# A nanobody against a Granulibacter bethesdensis cytosolic protein

A serine stood out among the glycines and alanine of one helix in this site on a cytosolic protein from Granulibacter bethesdensis. A more heavily charged helix ran nearby.

Target sequence: MASSPELTLEPLPPHLQDDYLRLAVREIGECLADLGRVLAQGAREDNVGTRGSIAAGLERAARHIRGEREVVR

Starting nanobody: EVQLLESGGGLVQPGGSLRLSCAASGRTISNYTLAWFRQAPGKERELVSEITPFGRTRYADSVKGRFTISRDNSKNTLYLQMNSLKPEDTAVYYCNAKYYGGDDTDEYWGQGTLVTVSS

The two are predicted to dock like this:
Amino acid sequence: MASSPELTLEPLPPHLQDDYLRLAVREIGECLADLGRVLAQGAREDNVGTRGSIAAGLERAARHIRGEREVVR
Amino acid sequence: EVQLLESGGGLVQPGGSLRLSCAASGRTISNYTLAWFRQAPGKERELVSEITPFGRTRYADSVKGRFTISRDNSKNTLYLQMNSLKPEDTAVYYCNAKYYGGDDTDEYWGQGTLVTVSS
Repeated sequence: MASSPELTLEPLPPHLQDDYLRLAVREIGECLADLGRVLAQGAREDNVGTRGSIAAGLERAARHIRGEREVVR
Repeated sequence: EVQLLESGGGLVQPGGSLRLSCAASGRTISNYTLAWFRQAPGKERELVSEITPFGRTRYADSVKGRFTISRDNSKNTLYLQMNSLKPEDTAVYYCNAKYYGGDDTDEYWGQGTLVTVSS
């Protein structure tokens, strides 16, 4: 099987930092809306992956707030 | 175990359109985050587009407005509609599926499908 590419963190160039803050705001809002849908369902075995995807989005937003982004190597 | 099989690549003229498909088998992928990546010769693999289980989408700036990612969970299939193709879009396109299950995190890749945009 092909191996997965590695994800690493790199600092954002200064000229992109405002753009990535805007992306973070959008992503947090979307994650909040999706978490609201999960709360209506309750924590269940069949939404573990969905809850995980929401968490991953919040983690990405946090990295963007810190001035970082993931790159594939 | 999940197997991903891409199709729909080919040779197309600039300005043309292609639709890529990625059929998943072995397990339903409705709770997976699905994505398309691409890799041109001599370049690093880059994210093209991503779609979450609730259908939220993200696009690389270079493809926004031209490409549309979608999923059909009833067919266990991911799609990428590529319009207004440019020579810069030439690459091998890979399907990716990632399950964020904490300790159960799984990630799968397809073999890739070649898209060539040339006059």

Structures and outcomes were all computed, and no affinity was measured. Numbering is sequential along each chain. Each candidate was built on the incumbent, the best design so far, and compared with it. Mutations are always the binder's.

## T57N and Y100G

In CDR2, T57 had no steady contact, while Y100 in CDR3 lay against target G52, S53 and A56. The pair was predicted to hurt binding badly and was dropped. No reliable pose emerged, possibly because glycine left that flat patch uncovered.

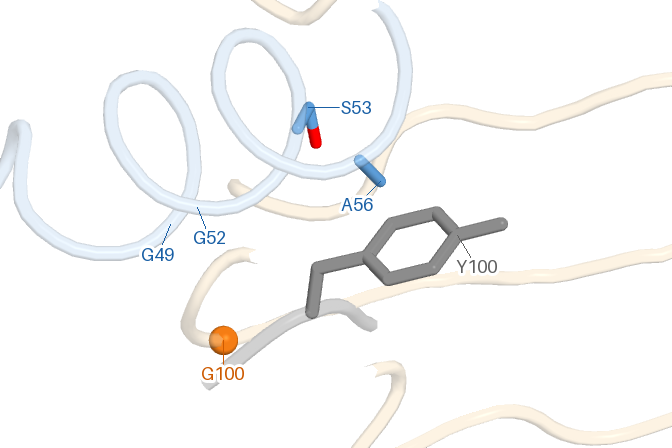
Y100G beside target G52, S53 and A56, with the old side chain gray, the new one orange and the target blue. The close-ups each come from a single predicted structure, whose polar contacts are dashed; the text goes by what most predictions agree on, which may be fewer bonds.

## F54Y and E107S

F54 in CDR2 rested on target D34, R37, V38 and T50; E107 in CDR3 had no lasting partner. Binding was expected to increase, and this candidate became the incumbent. Y54 kept the ring's contacts, S107 met target S4, and framework E44 gained a salt bridge to target R73. Either mutation could have been responsible.

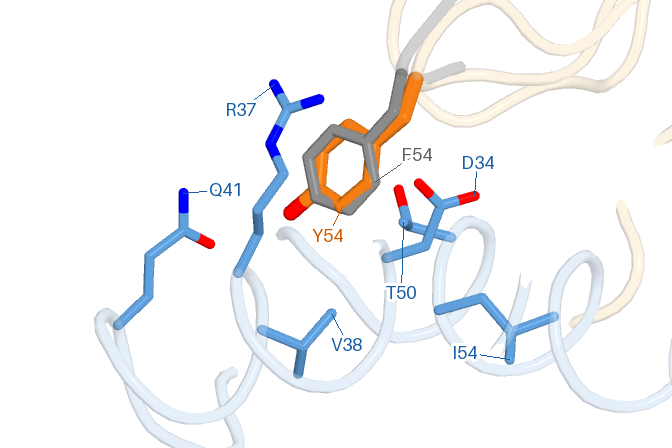
F54Y among target D34, R37, V38 and Q41.

## R58K and Y100G

R58 in CDR2 leaned on target R60 despite their like charges, and Y100 covered the patch around target S53. The modelled interface bound far worse, with no dependable pose, so the incumbent stayed. Two failures sharing Y100G pointed toward the missing ring.

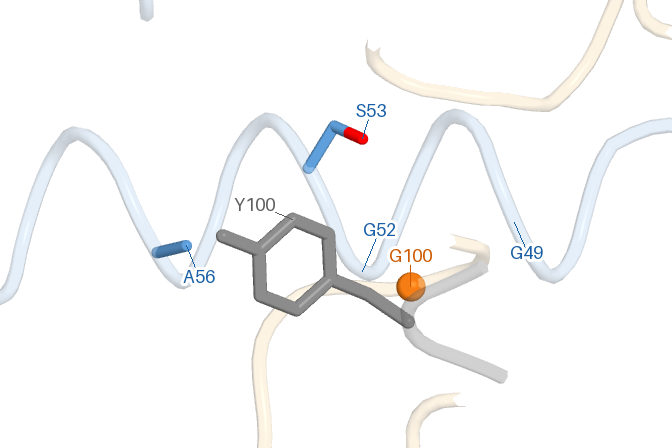
Y100G laid onto the earlier pose, near target G52, S53 and A56.

## N31S and Y54S

N31 in CDR1 hydrogen-bonded to the backbone of target D46, and Y54 spanned target D34, R37, V38 and T50. Predicted affinity was severely compromised, and neither mutation was kept. S31 only grazed target G49, while S54 retained just D34, now with a hydrogen bond. Both serines were probably too short.

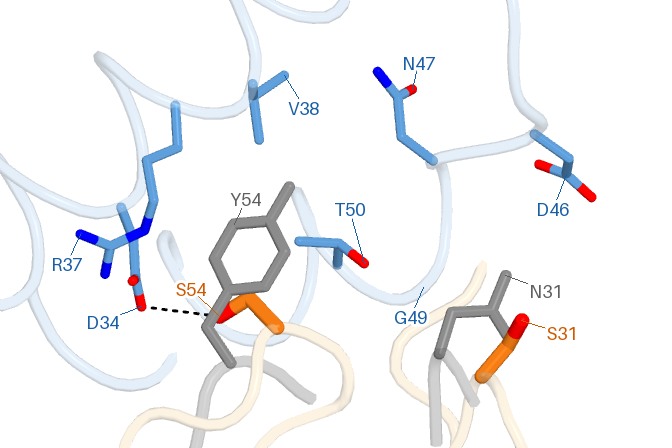
Y54S and N31S near target D34, V38, D46 and G49.

## T33D and D106Y

T33 in CDR1 hydrogen-bonded to target S53; D106 in CDR3 made no steady contact. The binder was predicted to hold the target more firmly, and both mutations were carried forward. D33 kept the bond, perhaps as a stronger acceptor, while Y106 found no partner. Binder Y54 also gained a hydrogen bond to target Q41, and framework L47 reached target V72.

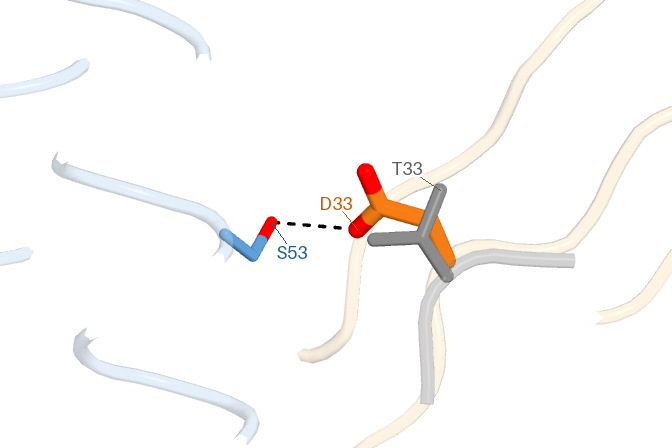
T33D beside target S53.

## N31D and T52A

N31 hydrogen-bonded to target T50 and the D46 backbone, while T52 in CDR2 brushed target D34 and S53. Predicted binding improved, making this the incumbent. D31 bonded to the backbone of target V48, G49 and T50, and to the T50 side chain. These residues begin a helix, where exposed amides suit a carboxylate cap. A52 hardly touched the target but may have made room for binder R56, which gained bonds to target S53.

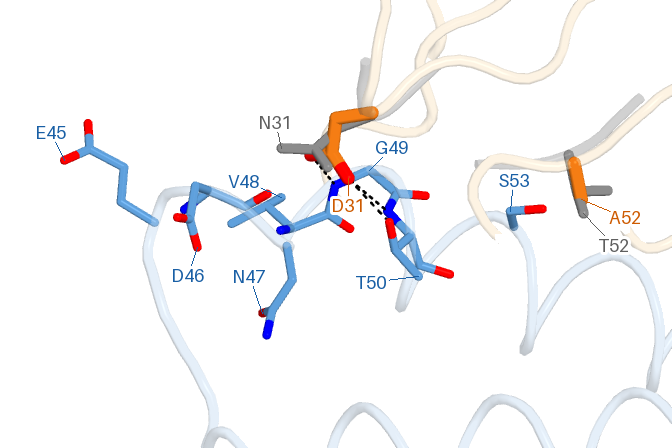
N31D and T52A near target V48, G49, T50 and S53.

## R58V and Y99R

R58 lay against target R60, and Y99 in CDR3 against target G49. The pair was predicted to do binding great harm and was discarded. V58 made only glancing contacts, R99 bonded to the backbone of target E45, and binder D31 lost its bonds to T50. The weakened cap may have outweighed the new bond.

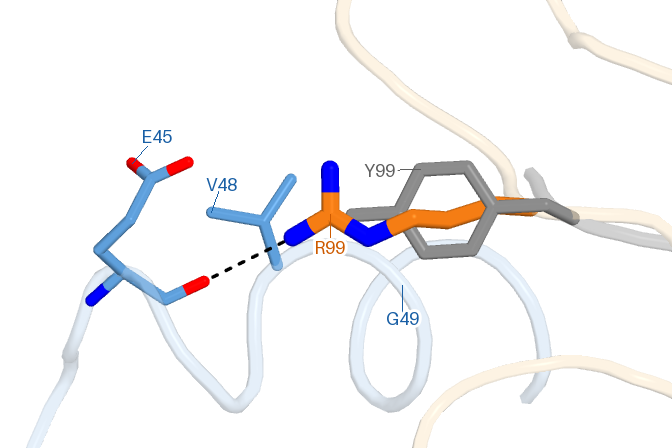
Y99R near target E45, V48 and G49.

## Y54H and Y100E

Y54 covered its four target neighbors and bonded to Q41; Y100 lay over target G52, S53 and A56. Binding was expected to fall sharply, leaving the incumbent in place. H54 lost V38 and Q41. E100 kept the same neighbors, though a charged group probably suited that uncharged patch poorly.

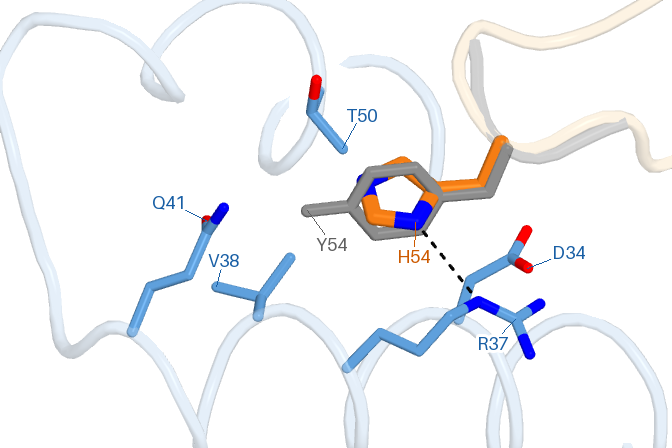
Y54H among target D34, R37, V38 and Q41.

## Y54V and G101N

Y54 reached from target D34 to Q41, while G101 in CDR3 skimmed target V48. This candidate bound far worse in the model and was set aside. N101 still only skimmed V48, but V54 touched D34 alone, suggesting that hydrophobicity could not replace the ring's reach.

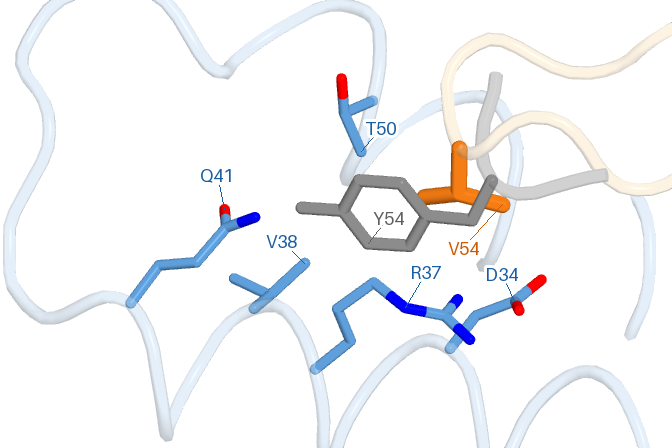
Y54V near target D34, R37 and V38.

## D31Q and P53N

D31 capped the target helix, and P53 in CDR2 sat on target T50. Computed affinity was heavily compromised, so both were rejected. Q31 bonded along the target backbone from D46 to T50, but N53 was left almost out of contact. The pose shifted, costing the salt bridge from binder E50 to target R60 and the contact of framework F37 with target V72. The extra backbone bonds apparently could not compensate.

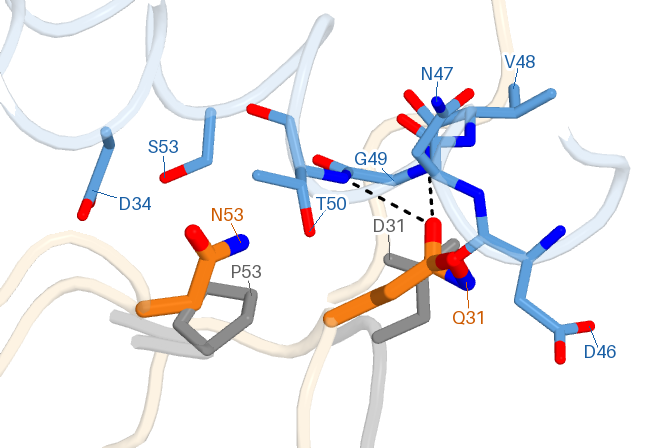
D31Q and P53N near target D46, G49 and T50.

## P53Y and R56L

P53 rested on target T50. R56 in CDR2 touched target E30 and C31, formed a salt bridge with D34 and bonded to S53. The predicted hold was far weaker, and the incumbent remained. No credible pose was found; tyrosine may have crowded the interface, and leucine could not supply arginine's polar bonds.

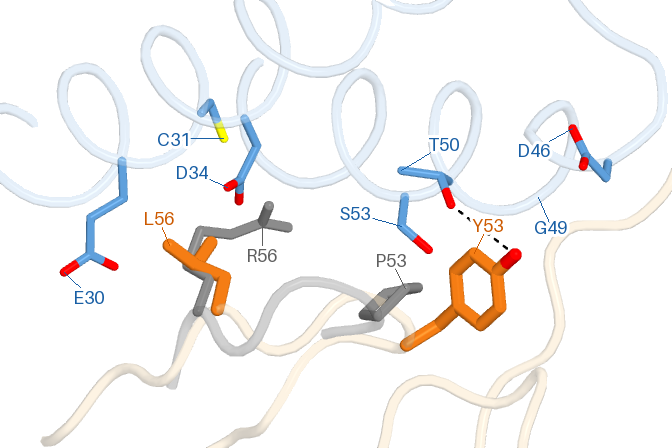
R56L and P53Y near target E30, D34, T50 and S53.

## Y54D and Y100D

Y54 lay across target D34, R37, V38 and T50, and Y100 across G52, S53 and A56. Predicted binding suffered greatly, and the candidate was dropped. It had no trustworthy pose, plausibly because both rings were gone and binder D54 brought negative charge toward target D34.

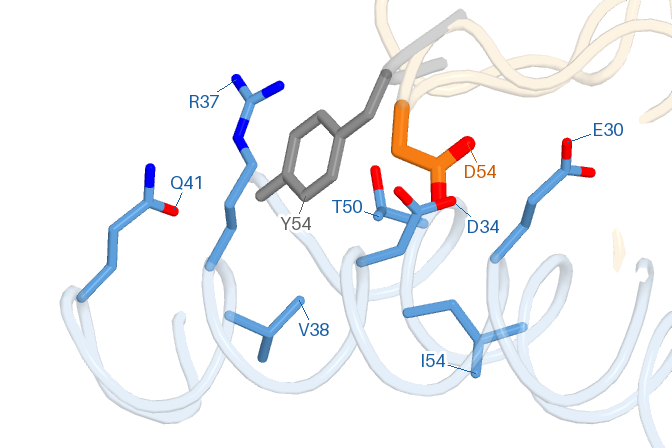
Y54D laid onto the earlier pose, near target D34, R37 and V38.

## D31E and R58N

D31 bonded to target V48, G49 and T50, while R58 adjoined target R60. The pair was predicted to weaken binding markedly and was not kept. E31 bonded to the backbone of N47 and G49 instead, and N58 turned to target R26. Glutamate preserved the charge but may have been too long for the cap.

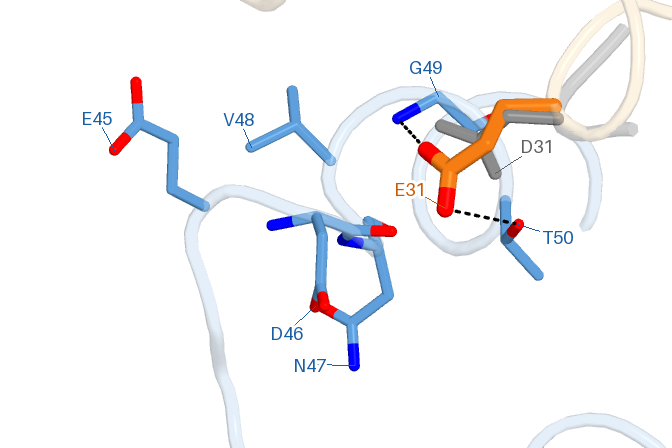
D31E near target N47, V48, G49 and T50.

## R56F and Y100N

R56 linked target D34 and S53, and Y100 covered G52, S53 and A56. Binding was expected to decrease, so the incumbent stood. In a shifted pose, F56 lay on target L23, R26, E27 and E30, N100 lost A56, and binder D31 lost its T50 bonds. The new packing seemingly did not repay the lost polar links.

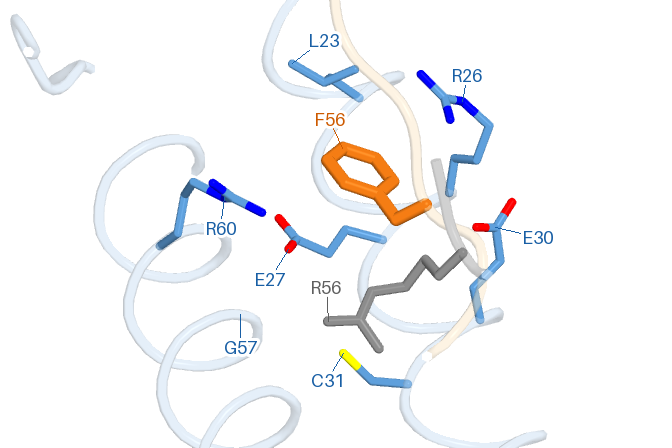
R56F near target L23, R26, E27 and E30.

## D31H and R58D

D31 held the start of the target helix, and R58 touched target R60. The modelled interface bound worse, and neither mutation was adopted. H31 bonded to target T50 and the D46 backbone, probably making a poorer cap. D58 scarcely reached R60, so the opposite charge yielded no salt bridge.

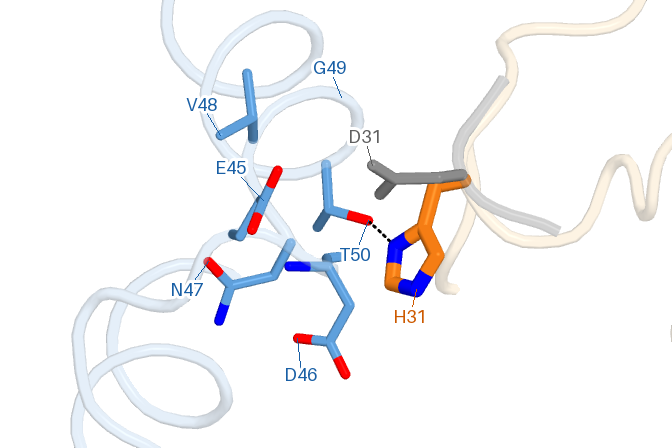
D31H near target D46, G49 and T50.

## Y54F and R58Y

Y54 bonded to target Q41 through its hydroxyl, and R58 lay against target R60. Predicted affinity fell steeply, and the incumbent was retained. Both new rings kept the old packing, but the Q41 bond vanished and binder D31 lost its grip on target N47 and the T50 backbone. These modest changes did not fully explain so large a drop.

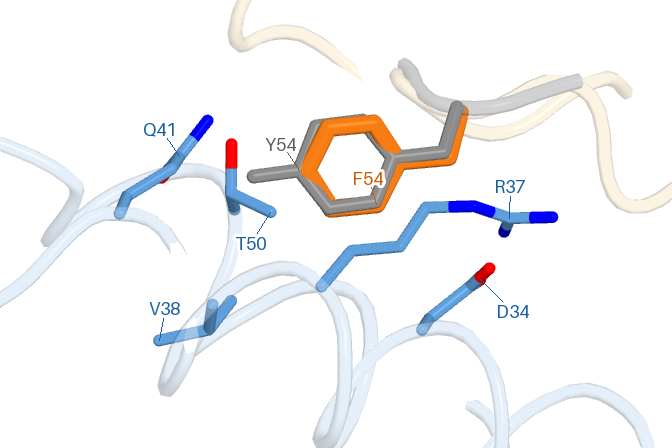
Y54F among target D34, R37, V38 and Q41.

## What the target wants

The best design combined N31D, T33D, T52A, F54Y, D106Y and E107S. It had a confidently modelled interface and was predicted to bind far better than the start.

Final nanobody: EVQLLESGGGLVQPGGSLRLSCAASGRTISDYDLAWFRQAPGKERELVSEIAPYGRTRYADSVKGRFTISRDNSKNTLYLQMNSLKPEDTAVYYCNAKYYGGDDTYSYWGQGTLVTVSS

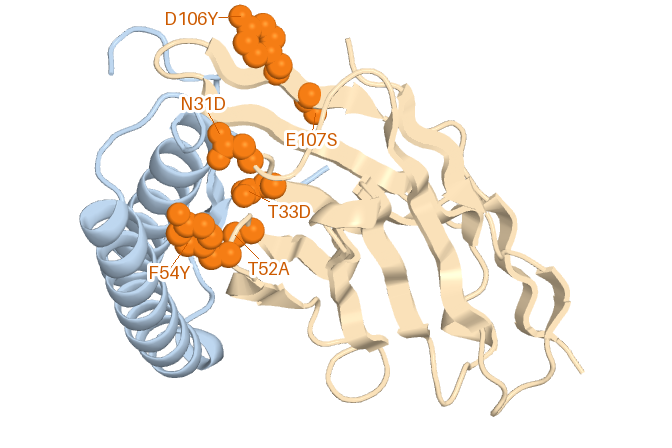
The final complex, target pale blue and binder pale orange, with side chains changed from the start as orange spheres.

Because mutations came in pairs, each preference is an inference. The predictions favored a short carboxylate at binder position 31 to cap the helix at target V48 to T50, and an acceptor at 33 for target S53. They favored tyrosine at 54, spanning target D34 to Q41, and at 100, covering G52, S53 and A56.

Around these, the preferred binder kept P53 on target T50, Y99 on G49, R56 between D34 and S53, and E50 paired with R60. Binder R58 also stayed: despite its like charge beside target R60, every candidate replacing it fared worse. The predictions argued against longer or bulkier side chains at 31, small or acidic ones at 54 and 100, and trading R56's polar bonds for hydrophobic packing.